# Side-chain replacements in a minibinder against a phage head-tail adaptor

The starting design was a 63-residue minibinder with two helices joined by a loop. Its target was a phage head-tail adaptor from Cellulosilyticum.

Target sequence: MRYIKFTLEQLVRVQDALGQWKESWEPIQDISVATSSKLYSTVTDDAVYRKYAPTGITMFKGFEKRGTYRILNNDITYEVQSFNTDSRITQLLLKEVVMSE

Starting binder: HNMTEAEKAALRARLEKEFDRLMGIAQRGPIANYERKDESKSPAQIRVLDRLYDILMQLLALQ

Computed backbone of the complex, before any changes:
């Protein structure tokens, strides 16, 4: 089990000096997330080459239902695809962000 | 507070093994369907998540 610290960031809209709305990632706080080493496969139409779909759990409960989030550290960035805060512990569905795309 | 380092390490190992097992079970549930607001977690899934919480609290206490 790996319980690893990440920076939690929320996507926000900010208005620039020209009055145009832009999206920006705002650091909220550090959270610890236990990510799974086990495979959650997503099987689509035609492929055996499907990658693992990482999941996590965390004690952080401050996710807003309509908010868009990511978690990151020096090694990896995950988009938070979904979160469920209905239990004492929060379940996360994650997607790794690939830097070279 | 009076546990030896060996006793702490043994307990930690047991808790981590149980955590990995339960995490595998929790991942097979409908974790990704947070958009279905008309469906609650099953009692079995709730028990798994509650146990995961308890294990995390114990592991943090053993740091």
């Amino acid at each position: 089990m790996r319980y690893i610290k990440f920076t939690l960031e929320q996507l926000v809209r900010v208005q620039d000096a020209l009055g145009q709305w832009k999206e920006s990632w705002e650091p909220i706080q550090d959270i610890s997330v236990a990510t799974s080493s086990k495979l959650y496969s997503t099987v689509t139409d035609d492929a055996v080459y499907r990658k693992y779909a990482p999941t996590g759990i965390t004690m952080f409960k401050g996710f807003e239902k309509r908010g868009t989030y990511r978690i990151l550290n020096n090694d990896i960035t995950y988009e938070v695809q979904s979160f469920n805060t209905d239990s004492r512990i929060t379940q996360l569905l994650l997607k790794e962000v690939v830097m070279s795309e | 507070h009076n546990m030896t380092e060996a006793e702490k390490a043994a307990l930690r190992a047991r808790l981590e093994k149980e955590f990995d097992r339960l995490m595998g079970i929790a991942q097979r549930g409908p974790i990704a369907n947070y958009e279905r607001k008309d469906e609650s977690k099953s009692p079995a899934q709730i028990r798994v998540l509650d146990r995961l919480y308890d294990i995390l609290m114990q592991l943090l206490a053993l740091q």

All structures and binding effects described here were computed, and none was measured.

From the first helix, binder F19 and M23 lay against target I57, while binder Q27 hydrogen-bonded to target S36 and T55. The second helix laid hydrophobic side chains across target Y3, M59 and I89, and its D50 and D54 formed salt bridges with target R88. Each trial altered the best design so far, called the reference, and was compared with it.

## Trial 1: L to K at position 56

Binder L56 sat among target Y3, I57, M59 and I89. When it became lysine, the predicted outcome for binding was a decline, and the reference was kept. No reliable bound arrangement emerged, probably because this hydrophobic patch accommodates a charge poorly.

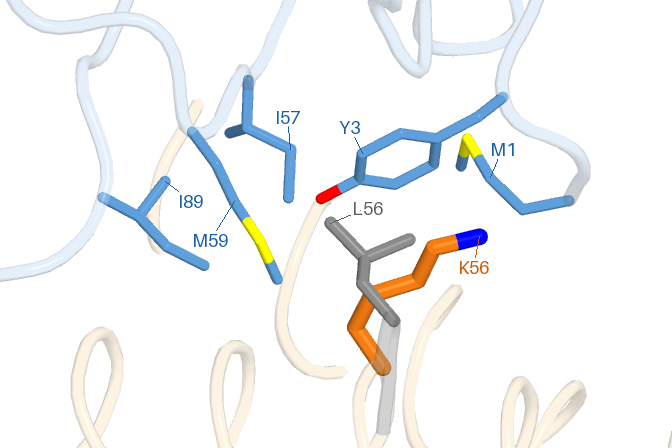
L to K at position 56 near target Y3, I57, M59 and I89, with the old side chain gray, the new one orange and target residues blue. Each close-up shows one of several predicted models, with close polar atoms joined by dashes; the description keeps to bonds found in a majority of the models.

## Trial 2: M to L at position 23 and K to H at position 41

Binder M23 touched target S36, G56 and I57, while K41, in the loop, only grazed target N84, D86, S87 and Q91. The paired replacements produced essentially unaltered predicted binding and were not retained. L23 touched only I57, whereas H41 hydrogen-bonded to N84 and Q91. A loss at one site may have offset a gain at the other.

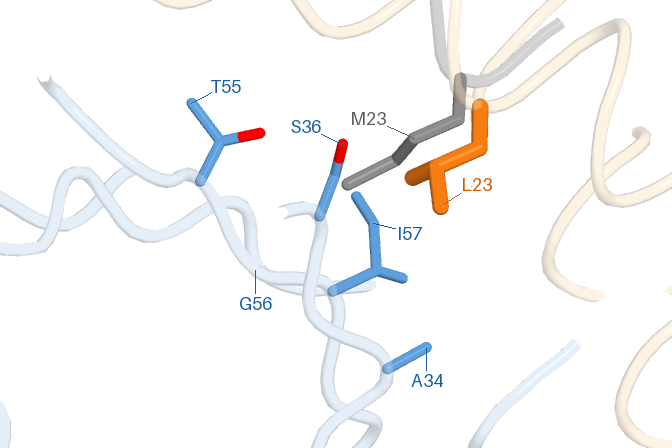
M to L at position 23, with target S36, G56 and I57.

## Trial 3: A to E at position 32

Binder A32 had no lasting contact with the target. Upon its replacement by glutamate, the complex was predicted to form about as readily, so the reference stood. The glutamate likewise found no partner.

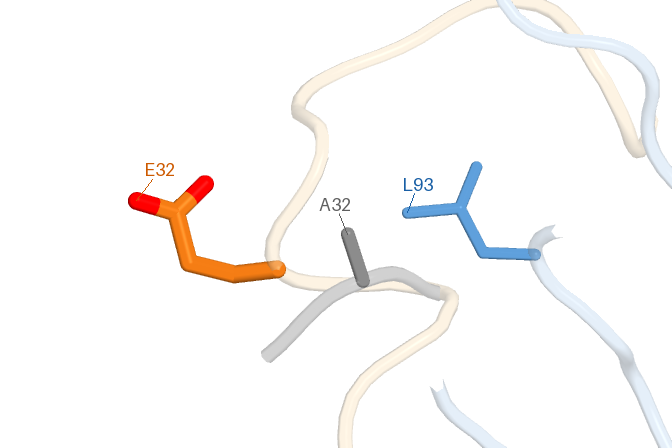
A to E at position 32, with target L93.

## Trial 4: Y to E at position 53

Binder Y53, which rested against target R88 and I89, was changed to glutamate. The computed result was a decline in binding, and tyrosine stayed. The variant could not be placed dependably on the target. Although glutamate can pair with arginine, it probably could not replace the ring's packing surface.

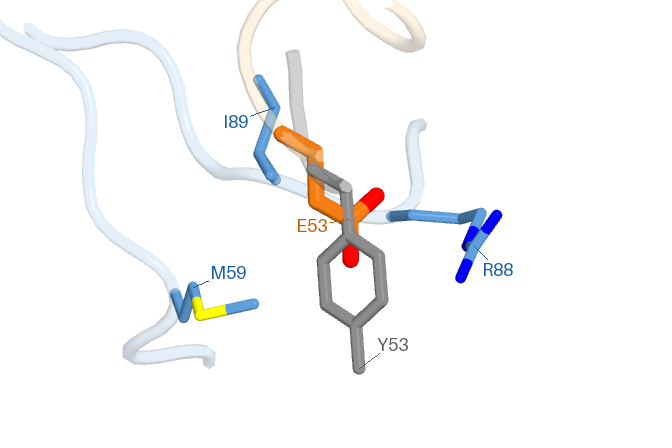
Y to E at position 53, with target M59, R88 and I89.

## Trial 5: Q to H at position 27 and E to R at position 35

Binder Q27 hydrogen-bonded to target S36 and T55 and touched Y40; binder E35 had no steady partner. Together the replacements produced tighter predicted binding, and this design became the reference. The binder settled differently, with H27 against target T55 and Q91, the backbone of binder A26 bonded to Q91, and binder I31 reaching target S82. R35 made no persistent contact, but neither replacement was tested alone, so the credit cannot be divided.

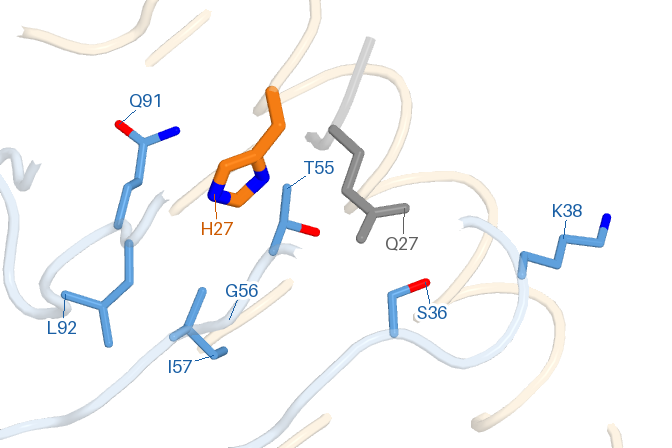
Q to H at position 27, with target S36, T55 and Q91.

## Trial 6: L to F at position 49

Binder L49 touched target S87, I89 and Q91. With phenylalanine there, the complex was expected to form about as readily, and leucine was kept. The ring reached I57 instead of S87, but the binder moved and its H27 lost T55 and Q91, suggesting an even trade.

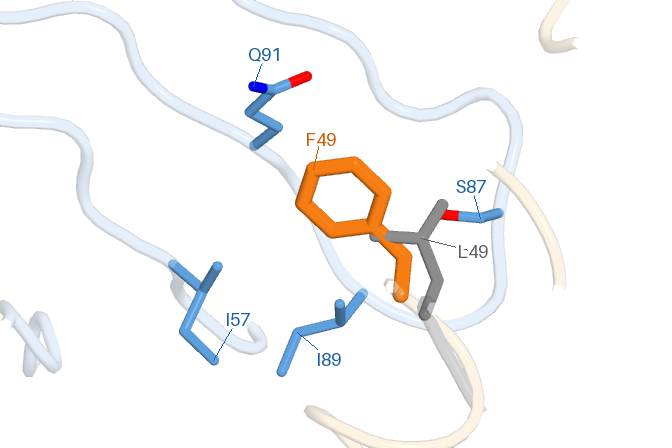
L to F at position 49, with target I57, S87, I89 and Q91.

## Trial 7: H to I at position 27

Binder H27, lying against target T55 and Q91, was changed to isoleucine. The modelled outcome was a decline in binding, leaving the reference in place. I27 kept only T55, and the repositioned binder lost its contact between I31 and target S82. A branched side chain may fit here less well than a flat, polar ring.

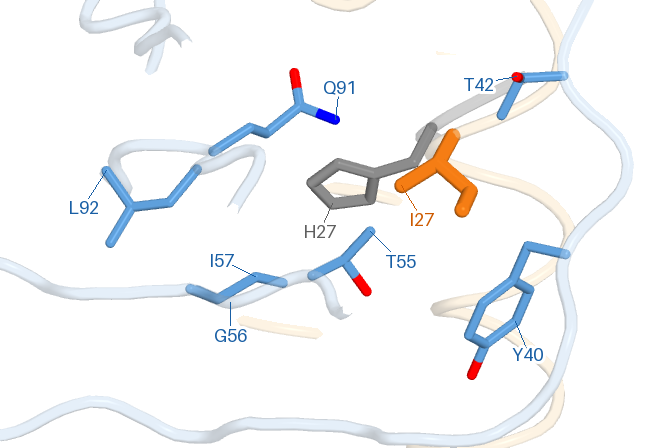
H to I at position 27, with target T55 and Q91.

## Trial 8: F to H at position 19

Binder F19 nestled against target M1, A34 and I57. Histidine in its place produced far weaker predicted binding and was discarded. No trustworthy complex was obtained, suggesting that this nonpolar site needs hydrophobicity as well as a ring.

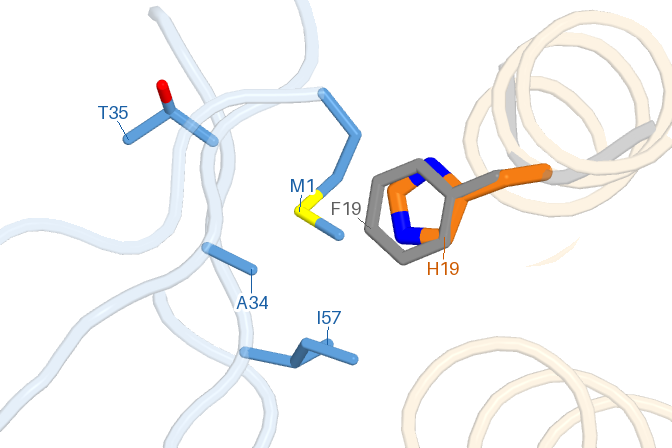
F to H at position 19, with the variant laid onto the earlier design's pose beside target M1, A34 and I57.

## Trial 9: H to E at position 27 and M to Q at position 57

Binder H27 touched target T55 and Q91, and binder M57 touched target M59. Upon both replacements, the complex was predicted to form less readily, and neither was kept. E27 hydrogen-bonded to S36 and T55 and Q57 still met M59, but the binder shifted and its I31 left target S82. The new hydrogen bonds were evidently not enough, though either replacement could have caused the decline.

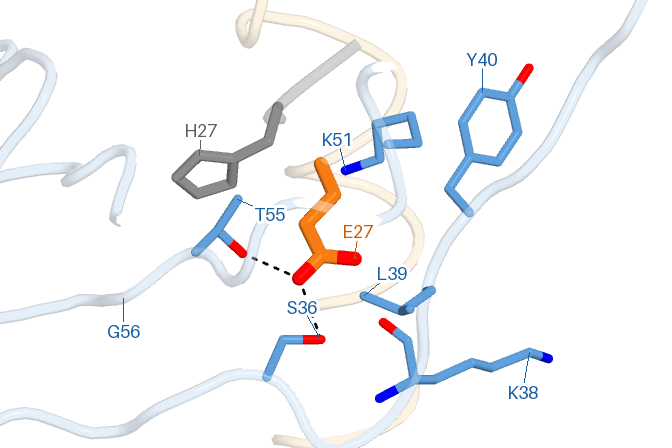
H to E at position 27, with target S36, Y40 and T55.

## Trial 10: F to K at position 19

Binder F19, the partner of target M1, A34 and I57, was changed to lysine. Predicted binding declined, so phenylalanine remained. In an altered pose, K19 touched A34 and hydrogen-bonded to the backbone of target T35, but lost M1 and I57. As with histidine, a polar group seemed a poor substitute for hydrophobic packing.

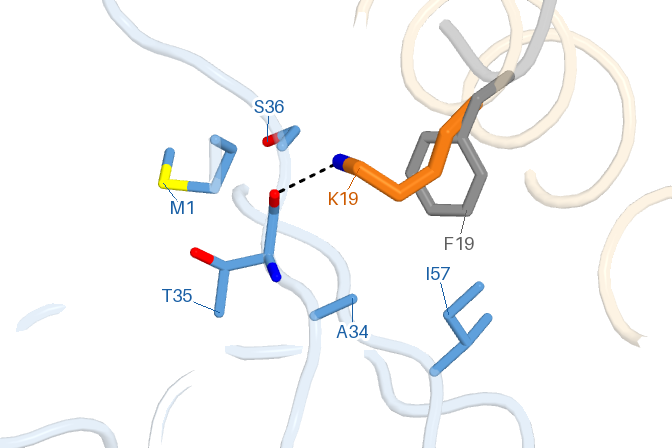
F to K at position 19, with target M1, A34, T35 and I57.

## Trial 11: L to Y at position 49

Binder L49 lay against target S87, I89 and Q91. Tyrosine here produced weaker computed binding and was not adopted. It touched only Q91, which lost its contacts with binder A26 and H27. Since phenylalanine was tolerated, the added hydroxyl was the likely difficulty.

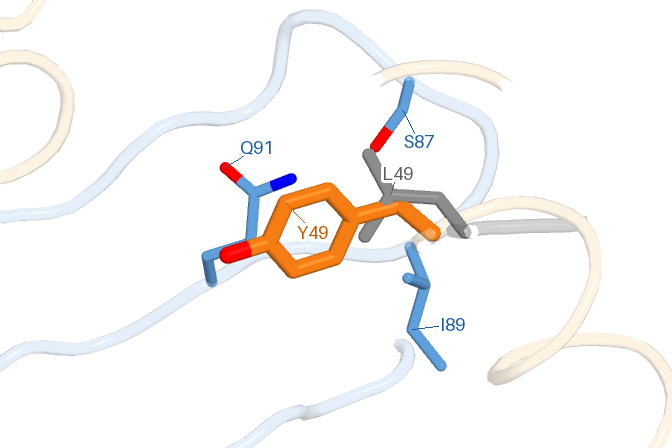
L to Y at position 49, with target S87, I89 and Q91.

## Trial 12: K to Y at position 41

In the reference, binder K41 hydrogen-bonded to target N84 and touched D86. Upon its replacement by tyrosine, the complex was predicted to form far more readily, making this the new reference. Y41 lay against N84 and D86 and hydrogen-bonded to Q91, while its backbone bonded to D86. The binder also resettled, bringing its I46 to target S87. A long, rigid side chain offering both packing and a hydroxyl probably anchored the loop.

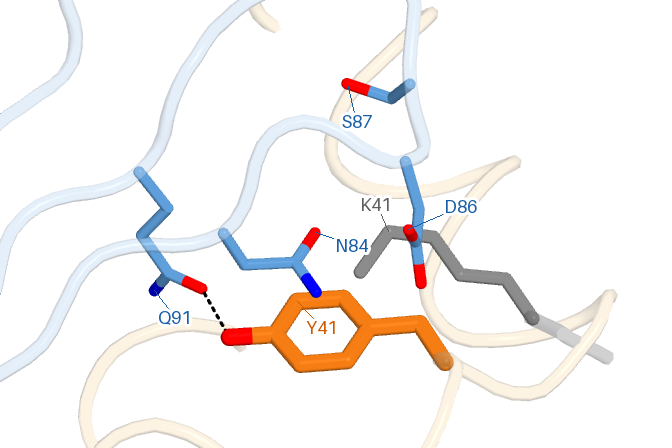
K to Y at position 41, with target N84, D86, S87 and Q91.

## Trial 13: Y to W at position 53

Binder Y53, against target R88 and I89, was changed to tryptophan. The predicted outcome was a large decline in binding, and the reference held. W53 kept both partners and added M59, but binder I31 lost target S82, F83 and L93. The bulkier ring may have disturbed the seating of the other helix.

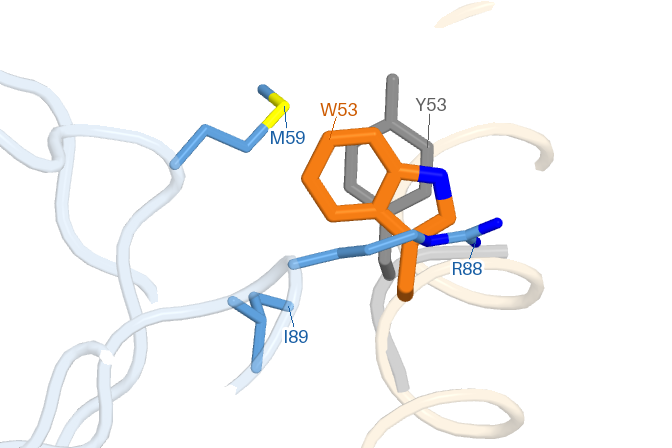
Y to W at position 53, with target M59, R88 and I89.

## Trial 14: P to M at position 30

Binder P30 made no sustained contact with the target. Methionine there produced tighter predicted binding, and the variant became the reference. M30 reached target S82, F83, Q91, L92 and L93, probably filling a strand surface that proline left uncovered. Removing proline may also have favored the helix.

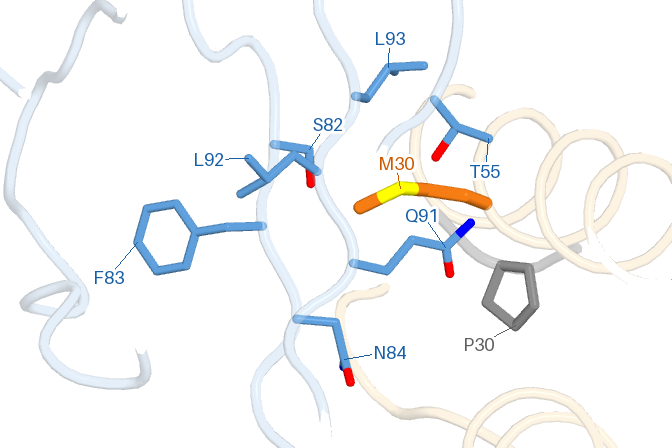
P to M at position 30, with target S82, F83, Q91, L92 and L93.

## Trial 15: I to L at position 31 and R to A at position 36

Binder I31 touched target Y49, Y52 and L93; binder R36 had no regular partner. After both replacements, the modelled complex formed about as readily, and neither was carried forward. L31 kept Y49 and L93, A36 stayed clear of the target, and binder R35 gained a salt bridge to target D46. Leucine apparently preserved most of the packing.

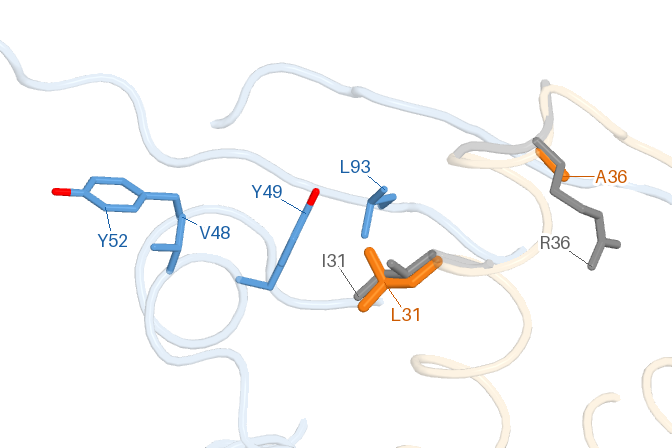
I to L at position 31 and R to A at position 36, with target V48, Y49, Y52 and L93.

## Trial 16: A to M at position 26

Binder A26, whose backbone hydrogen-bonded to target Q91, was changed to methionine. Computed binding declined, and alanine stayed. M26 kept the bond and added packing against Q91, but binder F19, D20 and M23 lost target S36, K38 and T55, respectively. The extra bulk may have nudged the helix away.

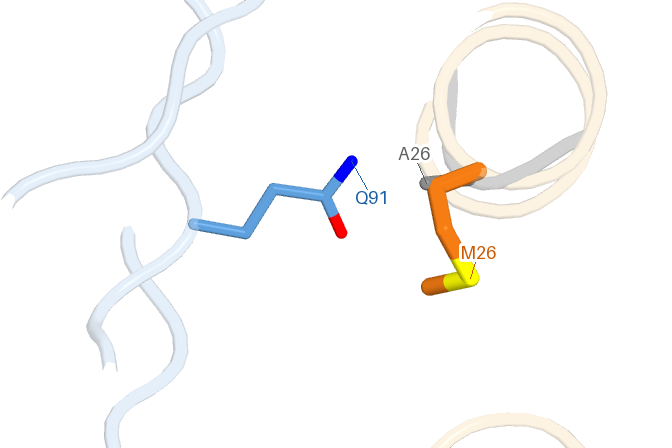
A to M at position 26, with target Q91.

## Trial 17: Y to R at position 34

Binder Y34 touched target Y52, S82 and L93. Arginine produced essentially unaltered predicted binding, so tyrosine was retained. R34 still met L93 and hydrogen-bonded to S82 and the backbone of target Q81. These bonds perhaps balanced the packing lost at Y49, Y52 and L92 of the target.

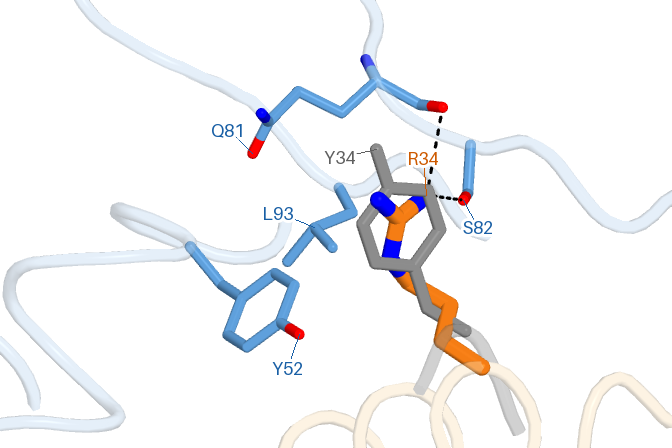
Y to R at position 34, with target Y52, Q81, S82 and L93.

## The final design

The best design came from trial 14 and carried H27, M30, R35 and Y41. Its interface was modelled with confidence, and it was predicted to bind far better than the starting design.

Final binder: HNMTEAEKAALRARLEKEFDRLMGIAHRGMIANYRRKDESYSPAQIRVLDRLYDILMQLLALQ

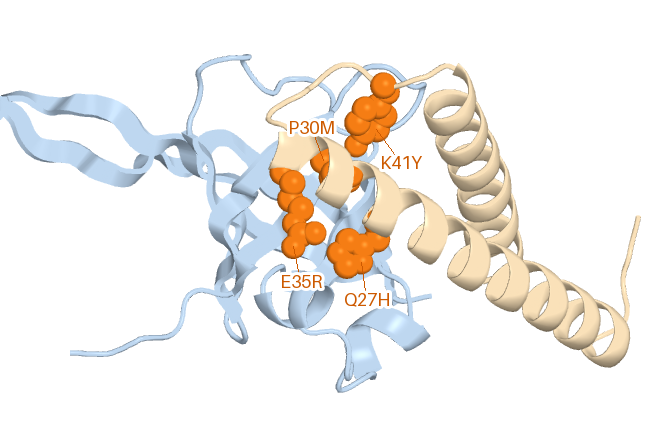
The final complex, with the target pale blue, the binder pale orange and side chains that differ from the start as orange spheres.

## What the target wants from a binder

The predictions favor a hydrophobic center, with binder F19 against target M1 and I57, binder L56 near target Y3, and binder Y53 over target R88 and I89. They favor extending it with methionine at binder position 30, against the strands bearing target F83 and L93, and tyrosine at binder position 41, beside target N84, D86 and Q91. Histidine was preferred at binder position 27, near target T55, although it arrived together with R35. Binder position 49 accepted leucine or phenylalanine, and position 34 tyrosine or arginine.

On the binder, the predictions argue against polar or charged replacements at 19 and 56, glutamate or tryptophan at 53, isoleucine at 27, tyrosine at 49 and a bulky methionine at 26. Added contacts tended not to help when they came at the cost of packing elsewhere.